Client: The target is Gamma-butyrobetaine hydroxylase-like N-terminal domain-containing protein, from Chloroflexota.

Target sequence: MSTNQIRPKDILLSGDKISIEWQDNHTSEYSSRDLRLGCRCAACIDEWTQRPILDPVTVPAQVEILDYLPVGNYAYQFLFNDEHYTGIYTFEFLRSLCGCSSCQGG

Starting minibinder: GNRSPEEAYFYFLLRIIERLIERARKTTDPKERERIRRKIEEILEELRPFEDNEEFREKIEEIKKEIMQ

Predicted structure:
Amino acid sequence: MSTNQIRPKDILLSGDKISIEWQDNHTSEYSSRDLRLGCRCAACIDEWTQRPILDPVTVPAQVEILDYLPVGNYAYQFLFNDEHYTGIYTFEFLRSLCGCSSCQGG
Amino acid sequence: GNRSPEEAYFYFLLRIIERLIERARKTTDPKERERIRRKIEEILEELRPFEDNEEFREKIEEIKKEIMQ
């Protein structure tokens, strides 16, 4: 598998959405709610079964990403306005969530 | 700006606590207030490694006092 990890050049937080411009000049857009629902931290995914713990009903319809933190050279951590902050979103994972043909070509 | 990764994470966690304190002050539900206090305690545990730095320790102590109001 090609592992030239493509890293973000820029990230823009727009409340209910974020956009990431990647170093290959592709731009991905993500709903903040979709990212919140897709969190894979230990509070959101059962570590033993890998089944979701997070009940979607508990996530506000207007959940927003308020801040982000780069983790090493491989991920972002997001702060959501429902006070959830423990999710680590690798750039590989974020790129895999983009539905465009370039991102799905892996 | 020019924050180290450890410094950036510290302020990220402080920002979460400050939001939780605001929410605890606005809610009238005692169960929600207790849930928030437990969440703040979890984050304070993540802040313990930062107590070696005197500036960070002082900010942590300020927040602990604010929580105990």

Consultant: All structures and effects on binding discussed here are computed predictions, not laboratory measurements.

Client: The first round is I16T/K39L, in binder helices 1 and 2. The starting design has no reliable pose, so its contacts are unknown. Should I expect these swaps to boost binding?

Consultant: No, expect a decline. Position 16 becomes more polar and position 39 loses its charge, but this variant has no reliable pose either, so contacts cannot explain the result. The starting design remains the template, our best design so far.

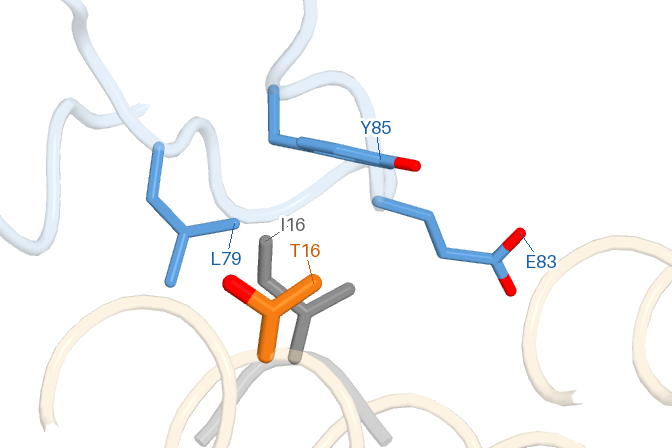
I16T near target L79, E83 and Y85, with the old side chain gray, the new one orange and target residues blue. Only one of the repeated predictions is pictured each time, with dashes for its possible hydrogen bonds; some don't hold up in repeat predictions, and the text doesn't count them.

Client: Y9L/I16E changes two helix 1 residues whose contacts are unknown. Does it gain or lose affinity compared with the template?

Consultant: It loses predicted affinity, and its placement stays uncertain. Putting a charge in place of a hydrophobic side chain may be costly, but I cannot separate that from losing the tyrosine.

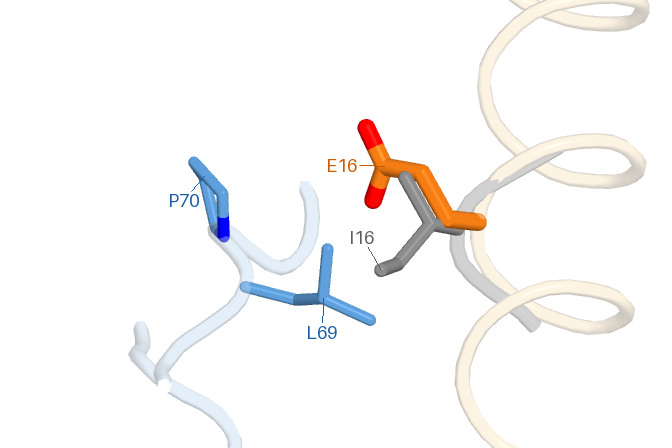
I16E near target L69 and P70, with the old binder laid onto the new pose.

Client: I16V/R19E also alters helix 1, again with no contacts to go on. Where does it land relative to the template?

Consultant: Above it in the predictions, so it becomes the template. A clear pose emerges, with binder V16 against target L79 and Y85, and binder E19 against target L66. Valine may suit that hydrophobic patch by being compact and nonpolar, though the charge reversal could matter too.

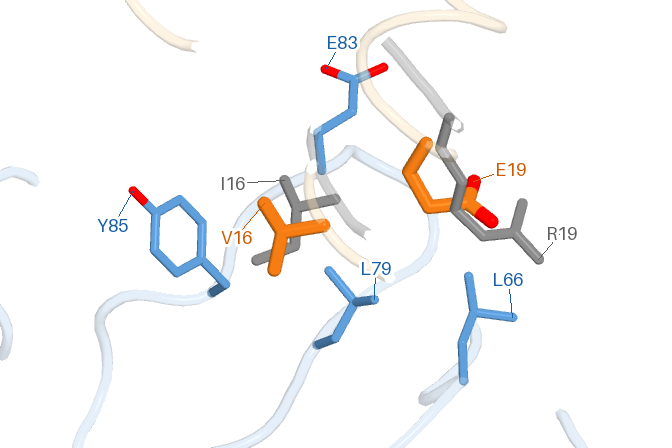
I16V/R19E with target L66, L79, E83 and Y85.

Client: In helix 1, V16 rests on target L79 and Y85, while R23 forms a salt bridge with target E83. Should I expect V16S/R23M to boost binding?

Consultant: No, expect a steep decline, with no dependable pose. Serine offers little hydrophobic surface and methionine cannot form a salt bridge, so either swap could be responsible.

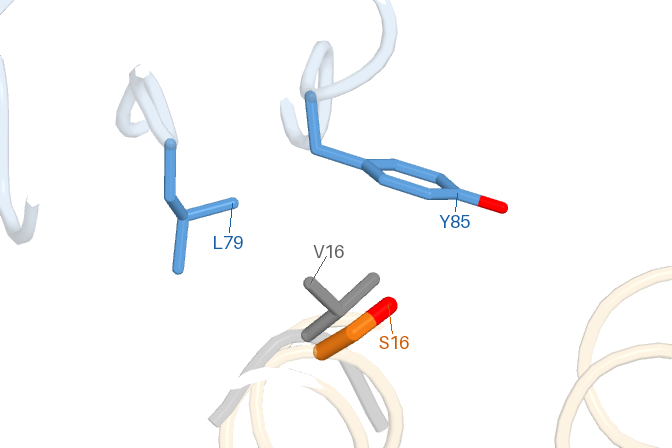
V16S laid onto the earlier pose, beside target L79 and Y85.

Client: I67, in helix 3, has no consistent contact with the target. Explain whether I67L gains or loses affinity.

Consultant: It gains predicted affinity and is carried forward. L67 makes no consistent contact either, so the interface does not explain this. Leucine generally favors helices more than isoleucine does, and might steady the binder's fold.

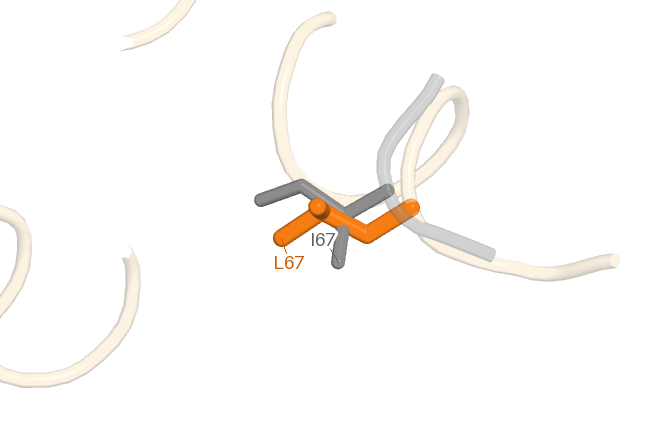
I67L, with no target residue close enough to draw.

Client: In helix 1, A8 grazes target L69, while F12 nestles among target Y68, L69, Q77, F78, L79 and Y85. Where does A8L/F12H land?

Consultant: Far below the template in predicted binding, and the pose becomes uncertain. The smaller, more polar histidine probably fits that largely hydrophobic strand surface poorly, although added bulk at position 8 could also interfere.

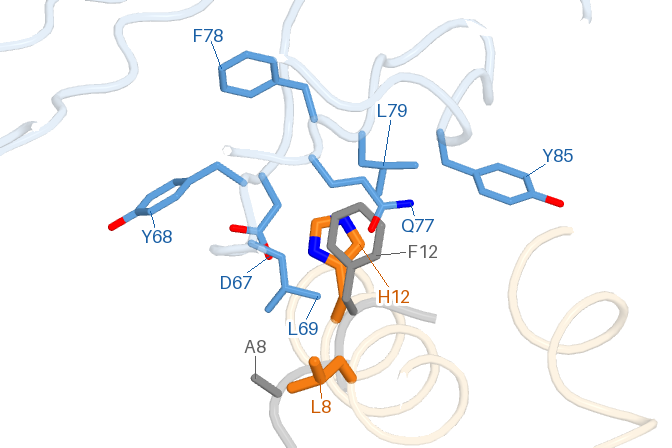
A8L/F12H with target Y68, L69, Q77, F78, L79 and Y85.

Client: L20, in helix 1, lies against target E83. Should I expect L20F to boost binding?

Consultant: Yes, a boost is likely, and F20 joins the template. It keeps the E83 contact and reaches target Y85, plausibly because the larger ring can meet the tyrosine. Elsewhere, binder R35 gains a salt bridge to target E83, and binder E32 comes near that same acid. Binder R15 trades its salt bridge with target D67 for packing against it.

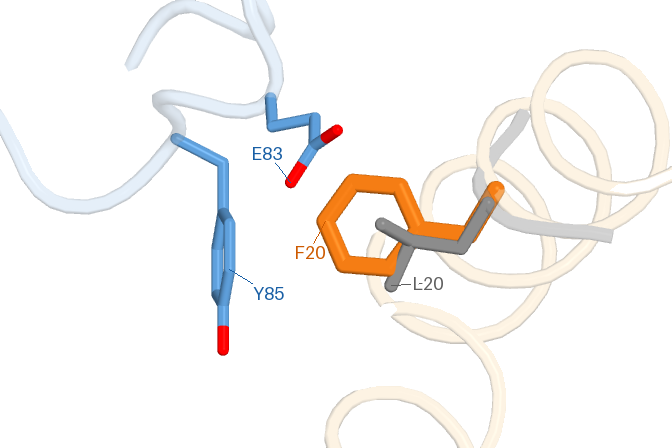
L20F with target E83 and Y85.

Client: R15, in helix 1, now leans on target D67 and L79. Explain whether R15F gains or loses affinity.

Consultant: It loses a great deal of predicted affinity. F15 touches the same residues, and binder Y9 gains contact with target L69. However, binder F12 loses target F78 and Y85, and binder R23 loses its salt bridge to target E83. The rigid ring may shift the helix in a way that flexible arginine does not.

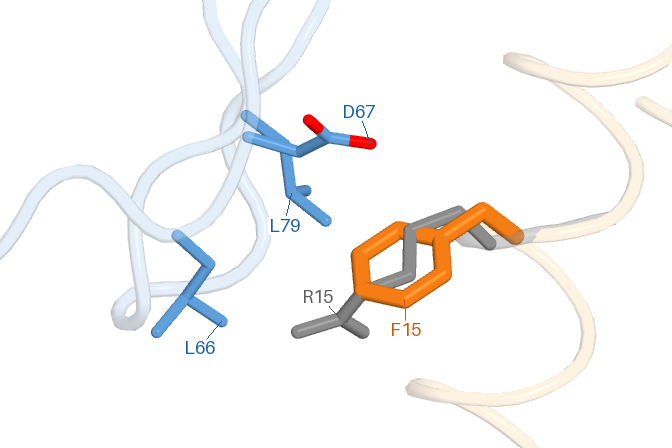
R15F with target L66, D67 and L79.

Client: E32, in helix 2, sits close to target E83, another negative charge. Where does E32A land?

Consultant: Far below the template, by prediction, with no trustworthy pose. Removing a repulsion would ordinarily help, so the contacts do not explain this. Perhaps E32 supports its helix or positions binder R35, a turn away.

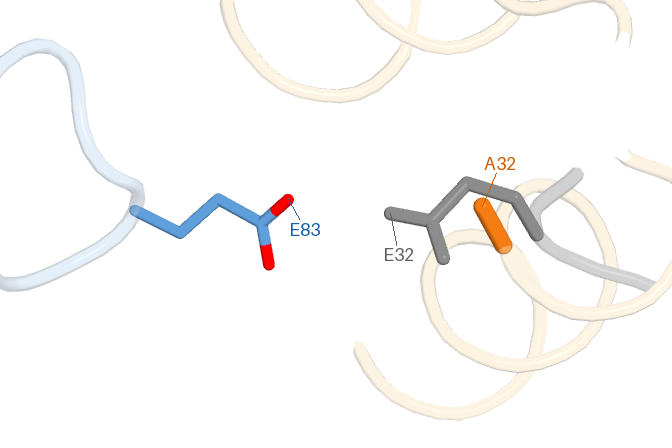
E32A laid onto the earlier pose, beside target E83.

Client: In helix 1, Y9 brushes target L69, V16 meets target L79 and Y85, and E19 meets target L66. In helix 2, R35 pairs with target E83. Should I expect Y9Q/V16I/E19T/R35V to boost binding?

Consultant: No, expect a decline. Q9 rests on target L69, I16 keeps valine's partners, T19 moves to target L79, and V35 has no lasting contact. Binder F12 also loses target Y85, and binder R23 loses a hydrogen bond to target N81. The missing salt bridge at position 35 is one plausible cause among several.

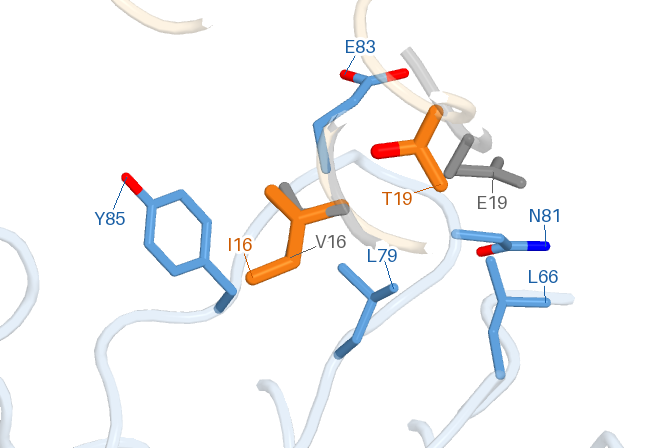
V16I/E19T with target L66, L79, N81, E83 and Y85.

Client: R23, in helix 1, hydrogen-bonds to the backbone of target N81 and forms a salt bridge with target E83. Does R23W gain or lose affinity?

Consultant: Predicted affinity drops sharply. Tryptophan lies against both residues but makes neither polar interaction. Binder R15 also leaves target L79 and pairs with target D67. Bulk apparently cannot replace arginine's charge and hydrogen bonding at this loop.

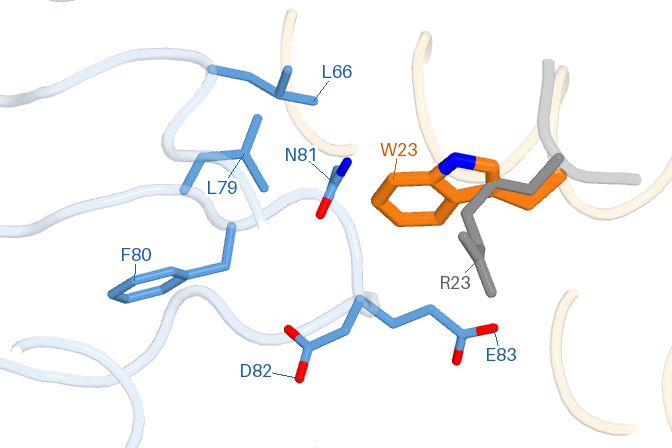
R23W with target L66, L79, F80, N81, D82 and E83.

Client: K39, in helix 2, also forms a salt bridge with target E83. Where does K39A land?

Consultant: The prediction puts it far below the template. Alanine makes no stable target contact, and binder R23 loses its hydrogen bond to target N81, though binder R15 gains a salt bridge to target D67. This single swap suggests that lysine's reach and charge help hold the loop.

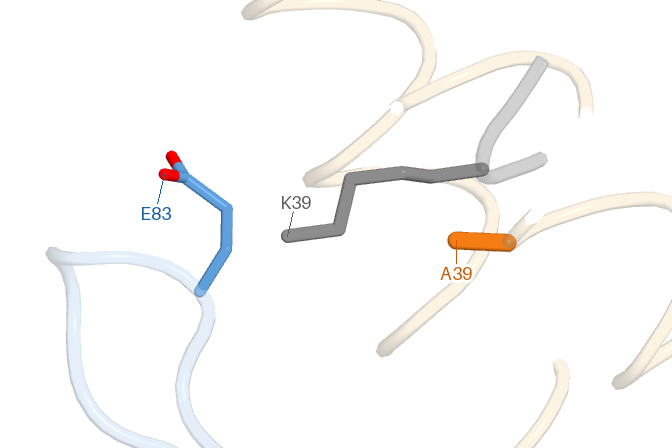
K39A with target E83.

Client: I43, in helix 2, touches target Y85. I17 in helix 1, and E41 and E46 in helix 2, have no regular target partners. Should I expect I17V/E41R/I43V/E46Q to boost binding?

Consultant: Yes, a boost is predicted, and all four swaps enter the template. V43 still touches target Y85, and Q46 now hydrogen-bonds to it. Binder K39 adds a hydrogen bond to the backbone of target E83, and binder Y9 settles onto target L69. A neutral amide may suit the tyrosine's surroundings, but no swap can be credited alone.

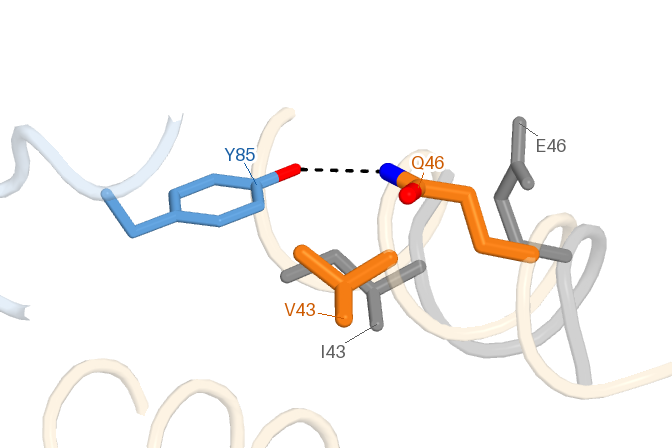
I43V/E46Q with target Y85.

Client: With Y9 of helix 1 now on target L69, explain whether Y9K gains or loses affinity.

Consultant: It loses heavily in modelled affinity. Lysine still reaches L69, while binder R15 loses target L79 and binder F12 picks up target D67. A broad ring probably covers the leucine better than a flexible, charged chain.

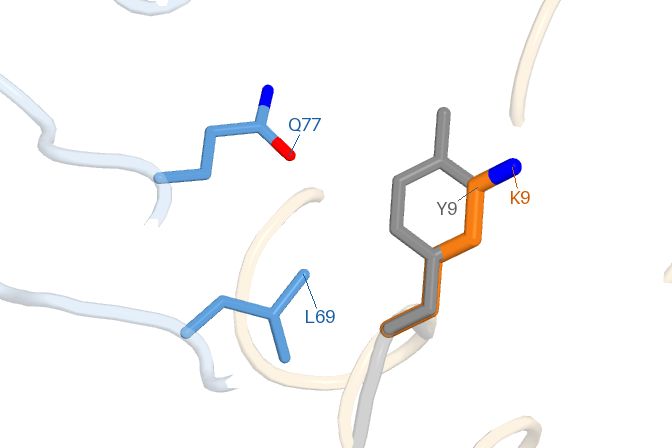
Y9K with target L69 and Q77.

Client: R35E reverses the charge of a helix 2 residue that pairs with target E83. Where does it land?

Consultant: Below the template in predicted binding. E35 holds no steady contact, and binder K39 loses its backbone hydrogen bond to target E83, although binder I36 now touches that residue. Replacing an attractive charge with a repulsive one is the likely cost.

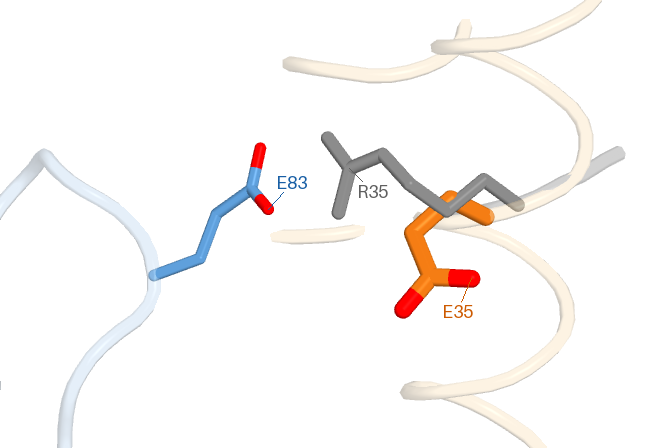
R35E with target E83.

Client: M68, in helix 3, makes no persistent target contact. Should I expect M68N to boost binding?

Consultant: No, expect about the same binding. Asparagine does not engage the target either, which probably explains the tolerance. The template keeps M68.

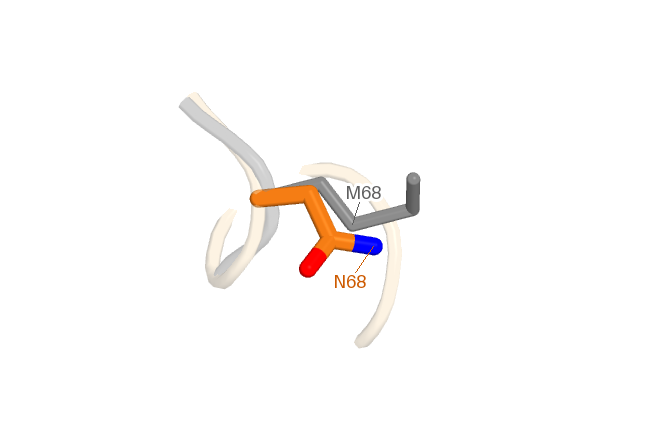
M68N, with no target residue near enough to show.

Client: In helix 1, R15 touches target D67 and L79, and F20 touches target E83 and Y85. In helix 2, R35 pairs with target E83, and V43 meets target Y85. Does R15A/F20L/R35I/V43L gain or lose affinity?

Consultant: It suffers a large predicted loss and can no longer be placed reliably. It undoes the favorable L20F swap and removes two interface arginines, so several costs may add up.

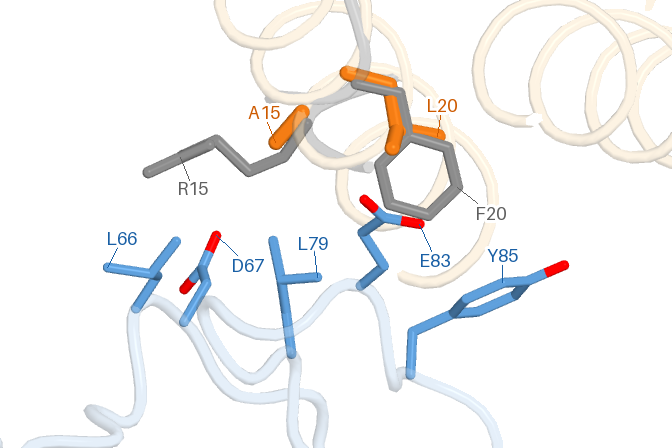
R15A/F20L laid onto the earlier pose, with target L66, D67, L79, E83 and Y85.

Client: In helix 1, A8 skims target L69, F12 covers the patch around target F78 and L79, and F20 meets target E83 and Y85. I36, in helix 2, only just reaches target E83. Where does A8L/F12N/F20L/I36V land?

Consultant: Far below the template, as computed, with no convincing pose. Losing both aromatic rings probably strips away much of the packing, though the individual effects cannot be separated.

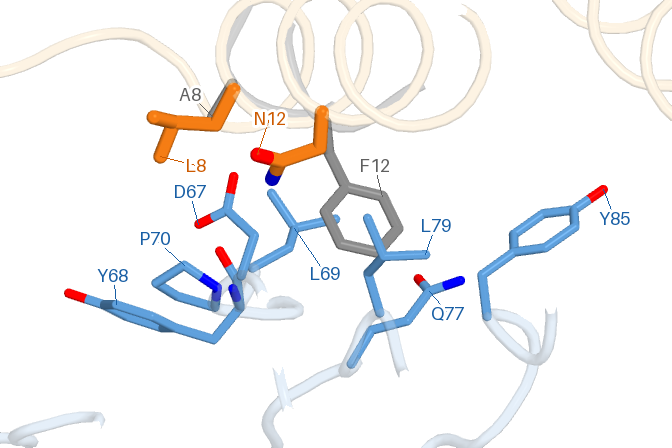
A8L/F12N laid onto the earlier pose, with target Y68, L69, Q77, L79 and Y85.

Client: Which design is best overall?

Consultant: The template carrying I16V/I17V/R19E/L20F/E41R/I43V/E46Q/I67L. It is predicted to bind far better than the starting design, with a confidently modelled interface.

Final sequence: GNRSPEEAYFYFLLRVVEEFIERARKTTDPKERERIRRKIREVLEQLRPFEDNEEFREKIEEIKKELMQ

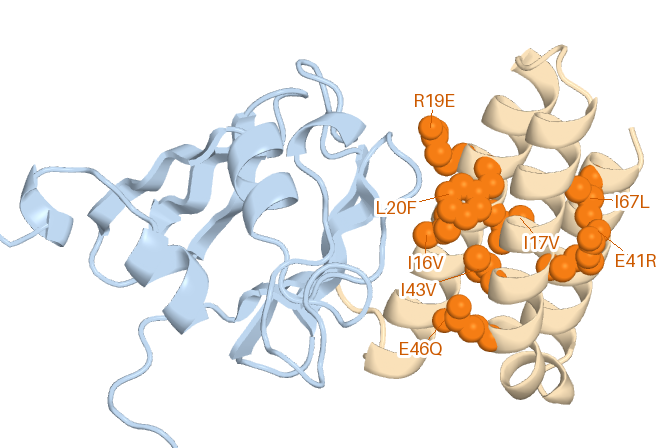
The final complex, with the target pale blue, the binder pale orange and side chains that differ from the start as orange spheres.

Client: What does this target want from a binder?

Consultant: The predictions favor a helix that lays hydrophobic side chains across the target's strands and Y85. Binder F12 supplies a broadly packed ring, Y9 covers target L69, compact V16 meets target L79 and Y85, and F20 spans target E83 and Y85. Single swaps support the aromatics at 9 and 20, whereas positions 12 and 16 change only alongside others. At 15, arginine is preferred to phenylalanine against target D67 and L79.

They also favor long, positive side chains around target E83: binder R23, R35 and K39, with R23 and K39 bonding to the loop's backbone too. Binder E19 rests on target L66, while nonpolar V43 and hydrogen-bonding Q46 meet target Y85, though their separate contributions are unknown.

The predictions argue against polar replacements at 12 and 16, a lysine at 9, bulky rings at 15 or 23, and removing any positive partner of target E83. They also favor keeping binder E32, even though its charge looks out of place.